The starting design was a 116-residue nanobody set against a single-stranded DNA-binding protein from an unclassified Crossiella. All structures and binding outcomes here were computed, and none was measured in an assay.

Target: MLGDTMITLIGELVADPELRKTSTGTPVCNFTVTSPRRRYDRDAGCWQAALPLILRCTIWRGQAENFVASLREGDRLIVHGRLRPRTFTTSDGASRTALELEIAECGPSLLHSTAVPAPSHVHDEQDIDVDDDTQGHR

Starting nanobody: EVQLQASGGGLVQAGGSLRLSCAASRSKFRLILFGWYRQAPGKQRELVASIVNERRKTYPDSVKGRFAISRDNAENTVYLQMNSLKPEDTAVYYCNTLDENLENFWGQGTQVTVSS

Backbone model:
Amino acid sequence: MLGDTMITLIGELVADPELRKTSTGTPVCNFTVTSPRRRYDRDAGCWQAALPLILRCTIWRGQAENFVASLREGDRLIVHGRLRPRTFTTSDGASRTALELEIAECGPSLLHSTAVPAPSHVHDEQDIDVDDDTQGHR
Amino acid sequence: EVQLQASGGGLVQAGGSLRLSCAASRSKFRLILFGWYRQAPGKQRELVASIVNERRKTYPDSVKGRFAISRDNAENTVYLQMNSLKPEDTAVYYCNTLDENLENFWGQGTQVTVSS
Repeated sequence: MLGDTMITLIGELVADPELRKTSTGTPVCNFTVTSPRRRYDRDAGCWQAALPLILRCTIWRGQAENFVASLREGDRLIVHGRLRPRTFTTSDGASRTALELEIAECGPSLLHSTAVPAPSHVHDEQDIDVDDDTQGHR
Repeated sequence: EVQLQASGGGLVQAGGSLRLSCAASRSKFRLILFGWYRQAPGKQRELVASIVNERRKTYPDSVKGRFAISRDNAENTVYLQMNSLKPEDTAVYYCNTLDENLENFWGQGTQVTVSS
């Protein structure tokens, strides 16, 4: 798609993720990633507090189910996805736009912890693809 | 719309303590971050403390070790414990929150005055 900006962010999951479903039954999870920041101010001779980076993310379908089963508040994770605008109406009726990340890929960071992959439980009926009908059609 | 009510300011002698609180009205969306800022006359507003959760708190060096931020999610309230207060801490203190839609809300300030 023209105008897509892909970014990768490393941060911490702000709250335990919750799985939701759309009206058509599609799994989705909205979550927030934060990355704390500090910088040294040479003119002031001290470290200055910087507001954390905060980014709202959306993850879909089977990956959303895997995400909710795998990650919890405080876990460090790597997210990669498409940055897109989200327009919403504030409580006072104003229209505002914020940036969101539509997740393409994500995973736990191994910088300070270990992880053991487990089989996905969300591929319940995907393996009904018969091997003979996939010959030469891929 | 989230409304923030800050309280706990006042006059205190140097070396003393104050505890600020800021209650947020009920919100449809989860509140992700609370912050305390201060602004002294003739100066820019500066961050004093922020909290996402108990493991993610931020303090500038000027208040680190003296101020402590905490939040009570059940009460939608953020607190700022200010110890070992100095005259340079004199300012109007403001609370702020960011919801999961990334909308910012600000409270009215509360005056903190530290006498020598």

Residues are numbered sequentially along each chain, without an antibody scheme. The nanobody's I32, L33, V52 and L98 covered a largely nonpolar target patch formed by V14, T32, P52 and I54. Its CDR2 residue R56 made a salt bridge with target E12, while N101 in CDR3 hydrogen-bonded to target R56 and R86 and lay against F88.

The first candidate combined R55→A in CDR2 with L98→E in CDR3, a predicted loss for binding. R55 had only grazed target E73 and G74, whereas L98 had rested on target I54. The new complex could not be placed reliably, but putting a charge against isoleucine was a plausible cost.

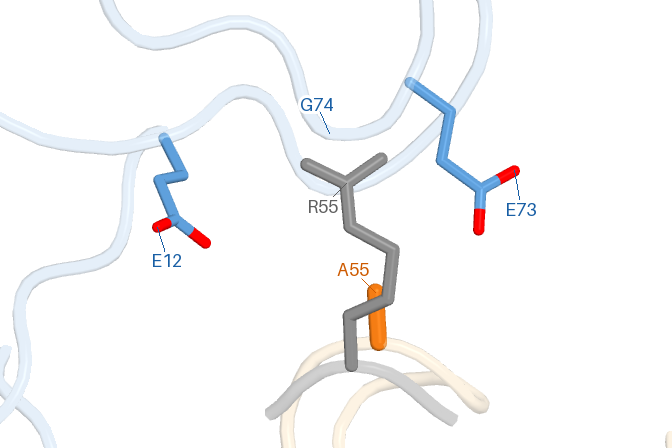
R55→A near target E12, E73 and G74, with the old side chain gray, the new one orange and target residues blue. Here and below, any dashes link polar atoms that lie close in one sampled model; the description keeps to bonds found in a majority of the models.

According to the prediction, a candidate with T58→V in CDR2 and L102→F in CDR3 bound worse than the starting design. T58 had leaned on target A49, and L102 had brushed target I54 and A98. No dependable pose emerged to explain the decline.

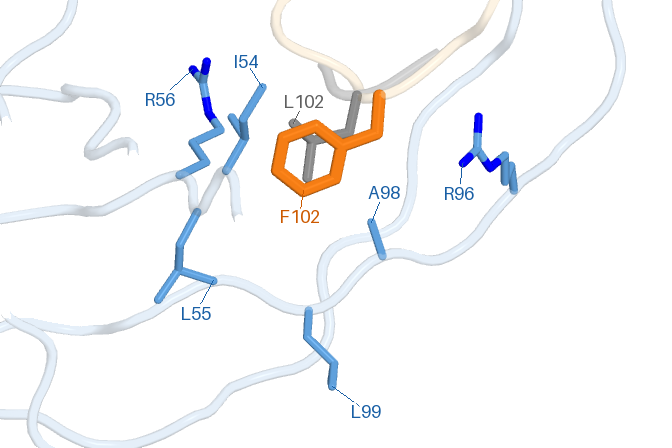
L102→F with target I54, R56 and A98.

The computed effect of L33→A in CDR1 with N101→L in CDR3 was a large reduction in binding. The resulting pose was uncertain, though alanine would offer less cover for target P52 and I54, and leucine could not reproduce asparagine's side-chain hydrogen bonds to the target's arginines.

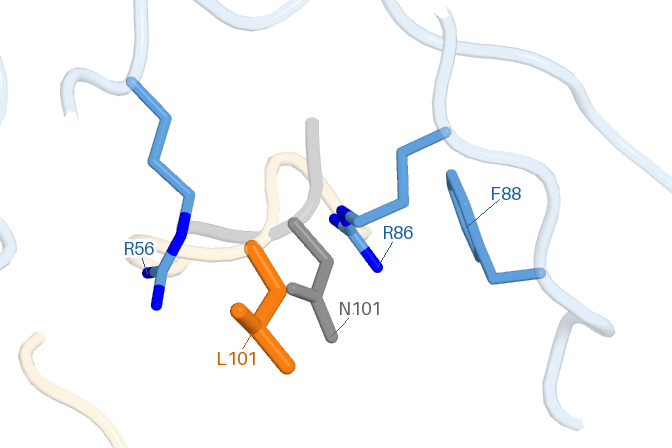
N101→L with target R56, R86 and F88.

Carrying N53→G and R56→N, both in CDR2, the binder improved in predicted binding. N56 replaced the salt bridge to target E12 with a hydrogen bond, and position 53 remained in light contact with target V14 and E73. The binder's V52 gained packing on target T34 and I54, and its E54 made a backbone hydrogen bond to target E73. Smaller side chains may have let the loop settle closer. Both mutations were kept.

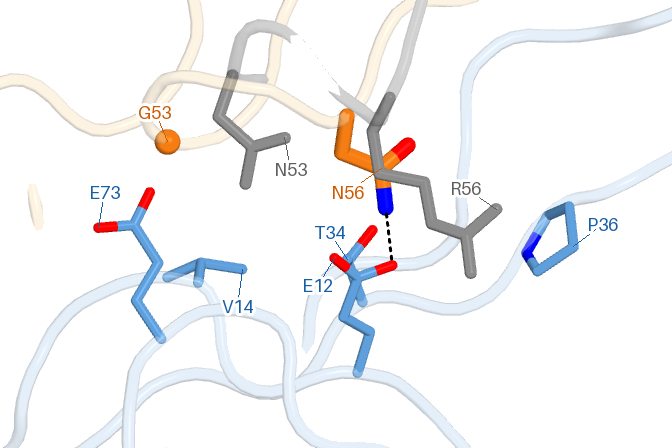
R56→N and N53→G with target E12, V14, T34 and E73.

For N56→K in CDR2 with N101→L in CDR3, the model expected binding to fall far below the best design so far. N56 had hydrogen-bonded to target E12 and N101 to target R86, and the mutant had no trustworthy pose. N101→L had now appeared in two steep declines, although never alone.

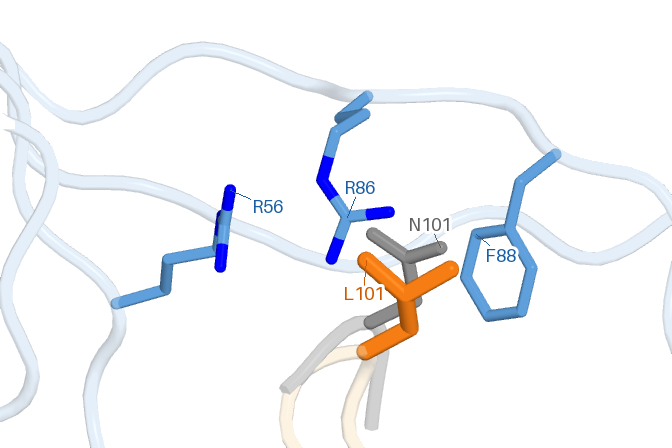
N101→L beside target R56, R86 and F88.

R30→G in CDR1 with T58→L in CDR2 was a predicted loss. R30 had skimmed target A15 and D16, and T58 target A49, A50 and P52; neither replacement held a steady contact. The binder's V52 also left target I54, and its E100 lost a backbone hydrogen bond to target R56, suggesting that peripheral changes had disturbed the center.

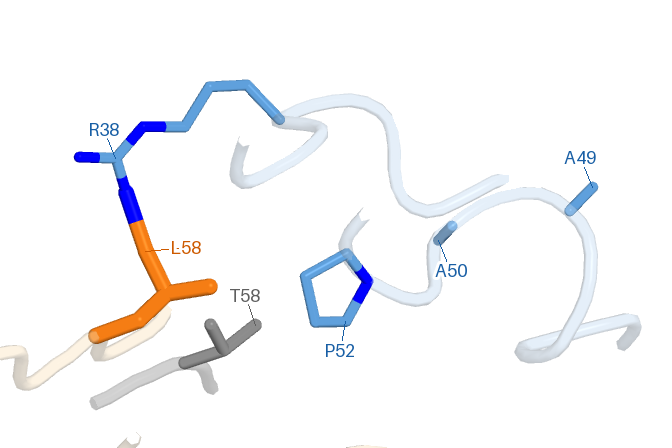
T58→L with target A49, A50 and P52.

A candidate with N56→H in CDR2 and E100→Y in CDR3 was predicted to bind worse than the best design so far. Histidine kept the hydrogen bond to target E12. Tyrosine traded the backbone bond to target R56 for one to the backbone of target N30, and lay on target T32. The binder's I32 lost its own contact with that threonine, perhaps crowded out by the ring.

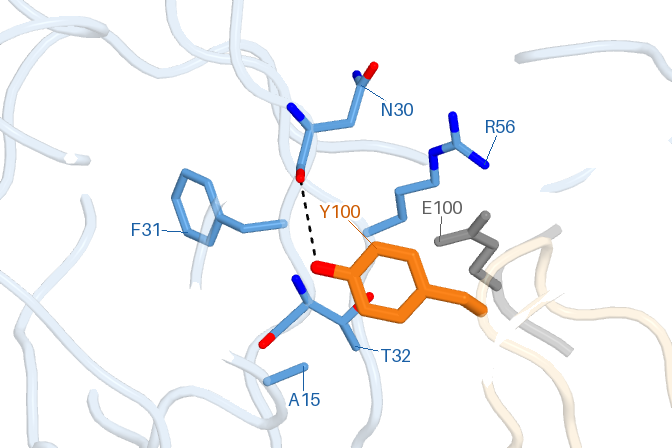
E100→Y with target N30, T32 and R56.

The effect of E100→D alone, in CDR3, was an improvement in predicted binding. Aspartate retained the backbone bond to target R56 and added a hydrogen bond to target T32. Shorter by one carbon, it apparently held the same charge at a better distance from the threonine's hydroxyl. It was carried forward.

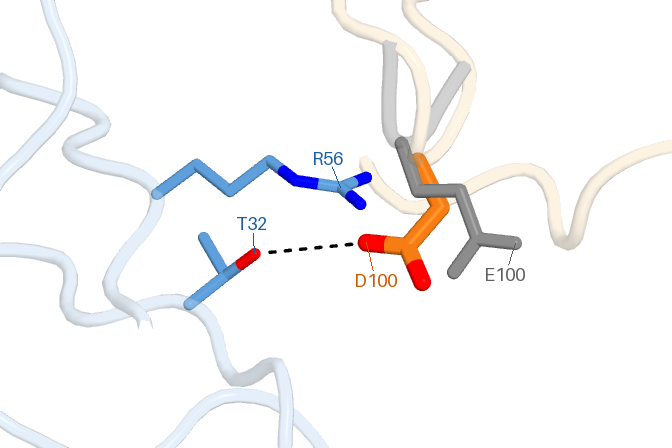
E100→D with target T32 and R56.

Carrying N104→I in CDR3, the binder was impaired in modelled binding. Neither residue touched the target steadily. Elsewhere, the binder's R30 gained a hydrogen bond to the backbone of target D16, and its R55 a salt bridge to target E12, so the contacts did not explain the result.

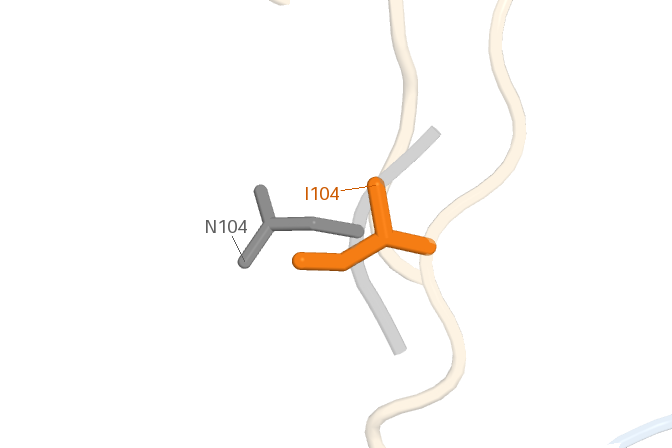
N104→I, with no target residue close enough to be drawn.

For I32→F with L33→Y, both in CDR1, the model expected binding to fall sharply. F32 kept target V14 but lost T32, and Y33 held target I54 while exchanging L51 for P52. New contacts formed elsewhere, but the binder's R30, L47 and V52 lost their hold on target E18, L51 and I54, respectively. Two neighboring rings may have been too bulky to seat together.

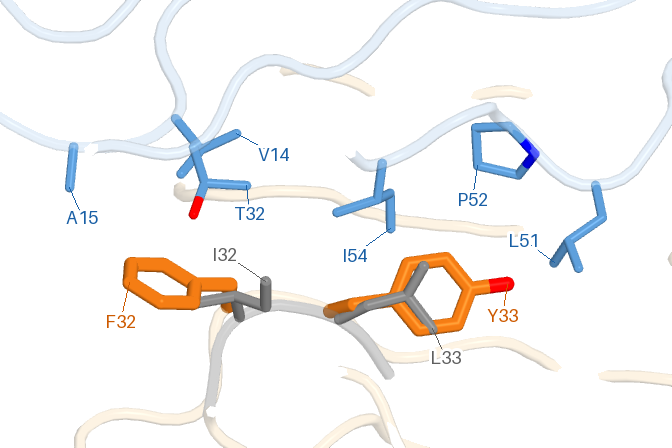
I32→F and L33→Y with target V14, T32, L51, P52 and I54.

N56→H with Y59→F, both in CDR2, was a loss for predicted binding. Histidine again hydrogen-bonded to target E12, this time packing on E12 and T34, while position 59 still only grazed target A49. These contacts gave no clear reason for the drop.

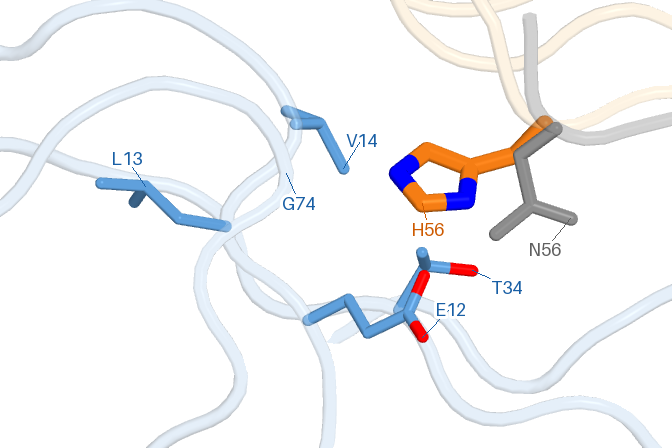
N56→H with target E12, V14 and T34.

According to the prediction, E54→S in CDR2 with L102→M in CDR3 bound better than the best design so far. The binder's E54 had sat close to target E73, one negative charge beside another. Serine removed that likely repulsion and hydrogen-bonded to E73 through both backbone and side chain. Flexible methionine kept leucine's contact with target R56 and also reached I54, while the binder's R30 gained a bond to the backbone of target D16. Either mutation could have helped, and both were kept.

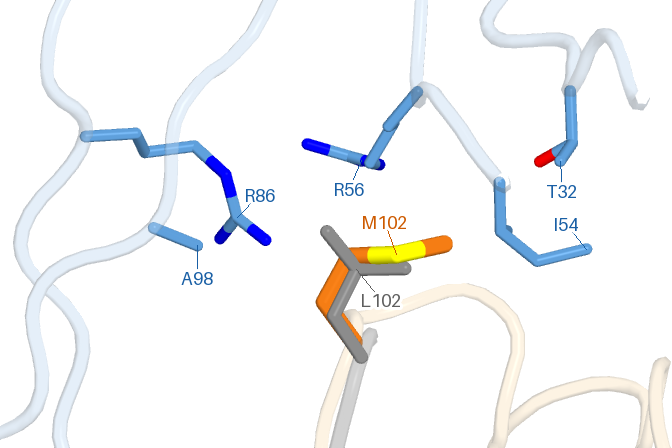
L102→M with target T32, I54 and R56.

The computed effect of G53→D with S54→V, both in CDR2, was a reduction in binding. Aspartate brought a negative charge near target E12, where glycine had carried none, and valine gave up serine's hydrogen bonds to target E73. Both probably suited this acidic region poorly.

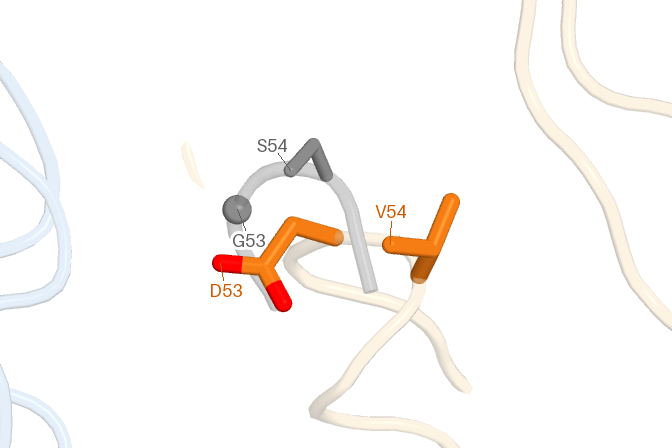
G53→D and S54→V, with the old binder laid onto the new pose and no target residue close enough to be drawn.

Carrying L33→F in CDR1 and S50→T in CDR2, the binder improved in predicted binding. Leucine had been resting on target I54, whereas phenylalanine spanned L51, P52 and I54. Threonine, with its extra methyl, turned a glancing touch on target P52 into packing. Fuller coverage of this nonpolar patch seemed to outweigh the loss of binder T58's contact with target A49. Both mutations were retained.

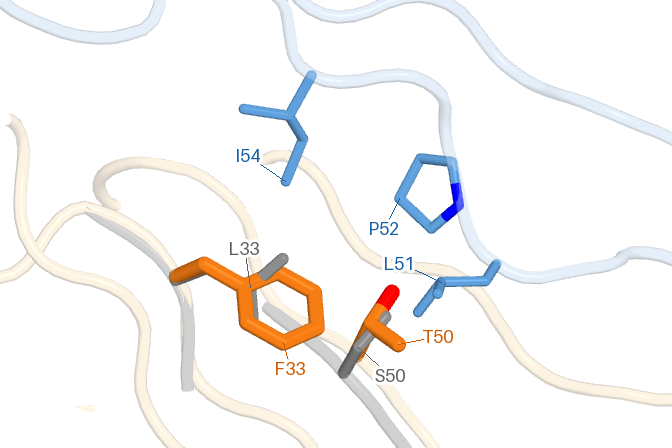
L33→F and S50→T with target L51, P52 and I54.

For G53→S in CDR2 with F105→I in CDR3, the model expected binding to fall steeply. Glycine's light contacts with target V14 and E73 disappeared, as did phenylalanine's with target S91. The binder's S54 also lost its backbone bond to target E73, hinting that even a small side chain at 53 could unsettle the loop.

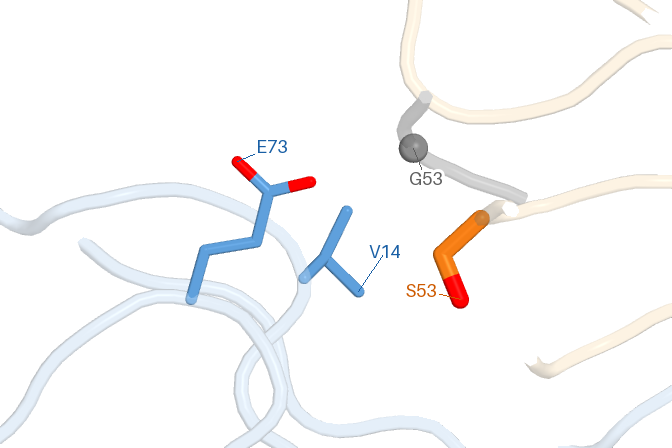
G53→S with target V14 and E73.

G53→T in CDR2 with M102→L in CDR3 was a predicted loss. Threonine gained a hydrogen bond and packing with target E12, but leucine lay on target A98 instead of I54 and R56. The binder's R30 also lost target D16 and E18, and its I32 moved from target T32 to I54. The new contacts apparently did not repay these shifts.

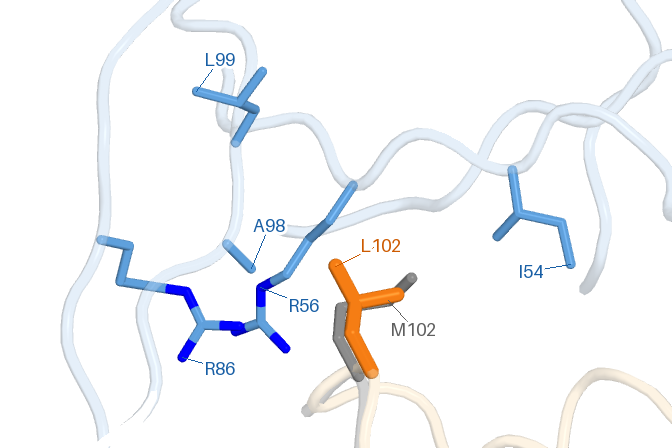
M102→L with target I54, R56 and A98.

The best design overall carried L33→F, S50→T, N53→G, E54→S, R56→N, E100→D and L102→M. It was predicted to bind far better than the start, with a confidently modelled interface.

Final nanobody: EVQLQASGGGLVQAGGSLRLSCAASRSKFRLIFFGWYRQAPGKQRELVATIVGSRNKTYPDSVKGRFAISRDNAENTVYLQMNSLKPEDTAVYYCNTLDDNMENFWGQGTQVTVSS

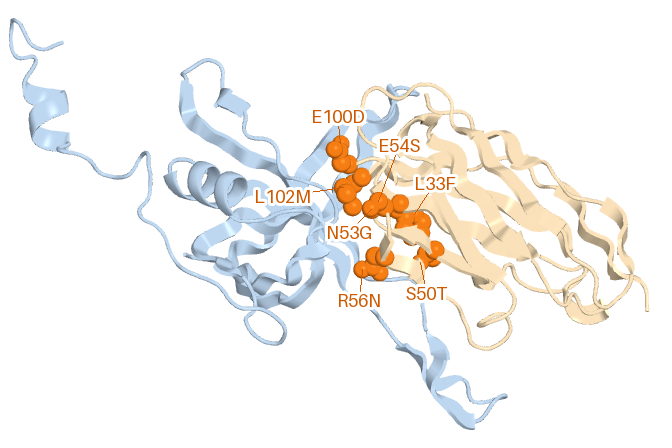
The whole final complex, with the target pale blue, the binder pale orange and side chains that differ from the start as orange spheres.

The predictions favored close, largely nonpolar coverage of target V14, L51, P52 and I54, supplied by the binder's I32, F33, L47, T50, V52, L98 and M102. A ring at 33 was accommodated as phenylalanine beside I32, whereas paired rings at 32 and 33 fared badly.

Near target E12 and E73, they favored small neutral residues in the binder: glycine at 53, and serine at 54 and asparagine at 56 for hydrogen bonding. Along the other edges, the binder's R30 paired with target E18, its short acidic D100 kept a backbone bond to target R56, and its polar N101 bonded to target R86. The bond from D100 to target T32 was absent from the final model.

The predictions argued against acids facing the target's glutamates, any of the tested side chains at binder position 53, histidine or lysine at 56, charge at 98, tyrosine at 100 and leucine at 101. Most of these mutations came in pairs, so their individual effects remain inferences.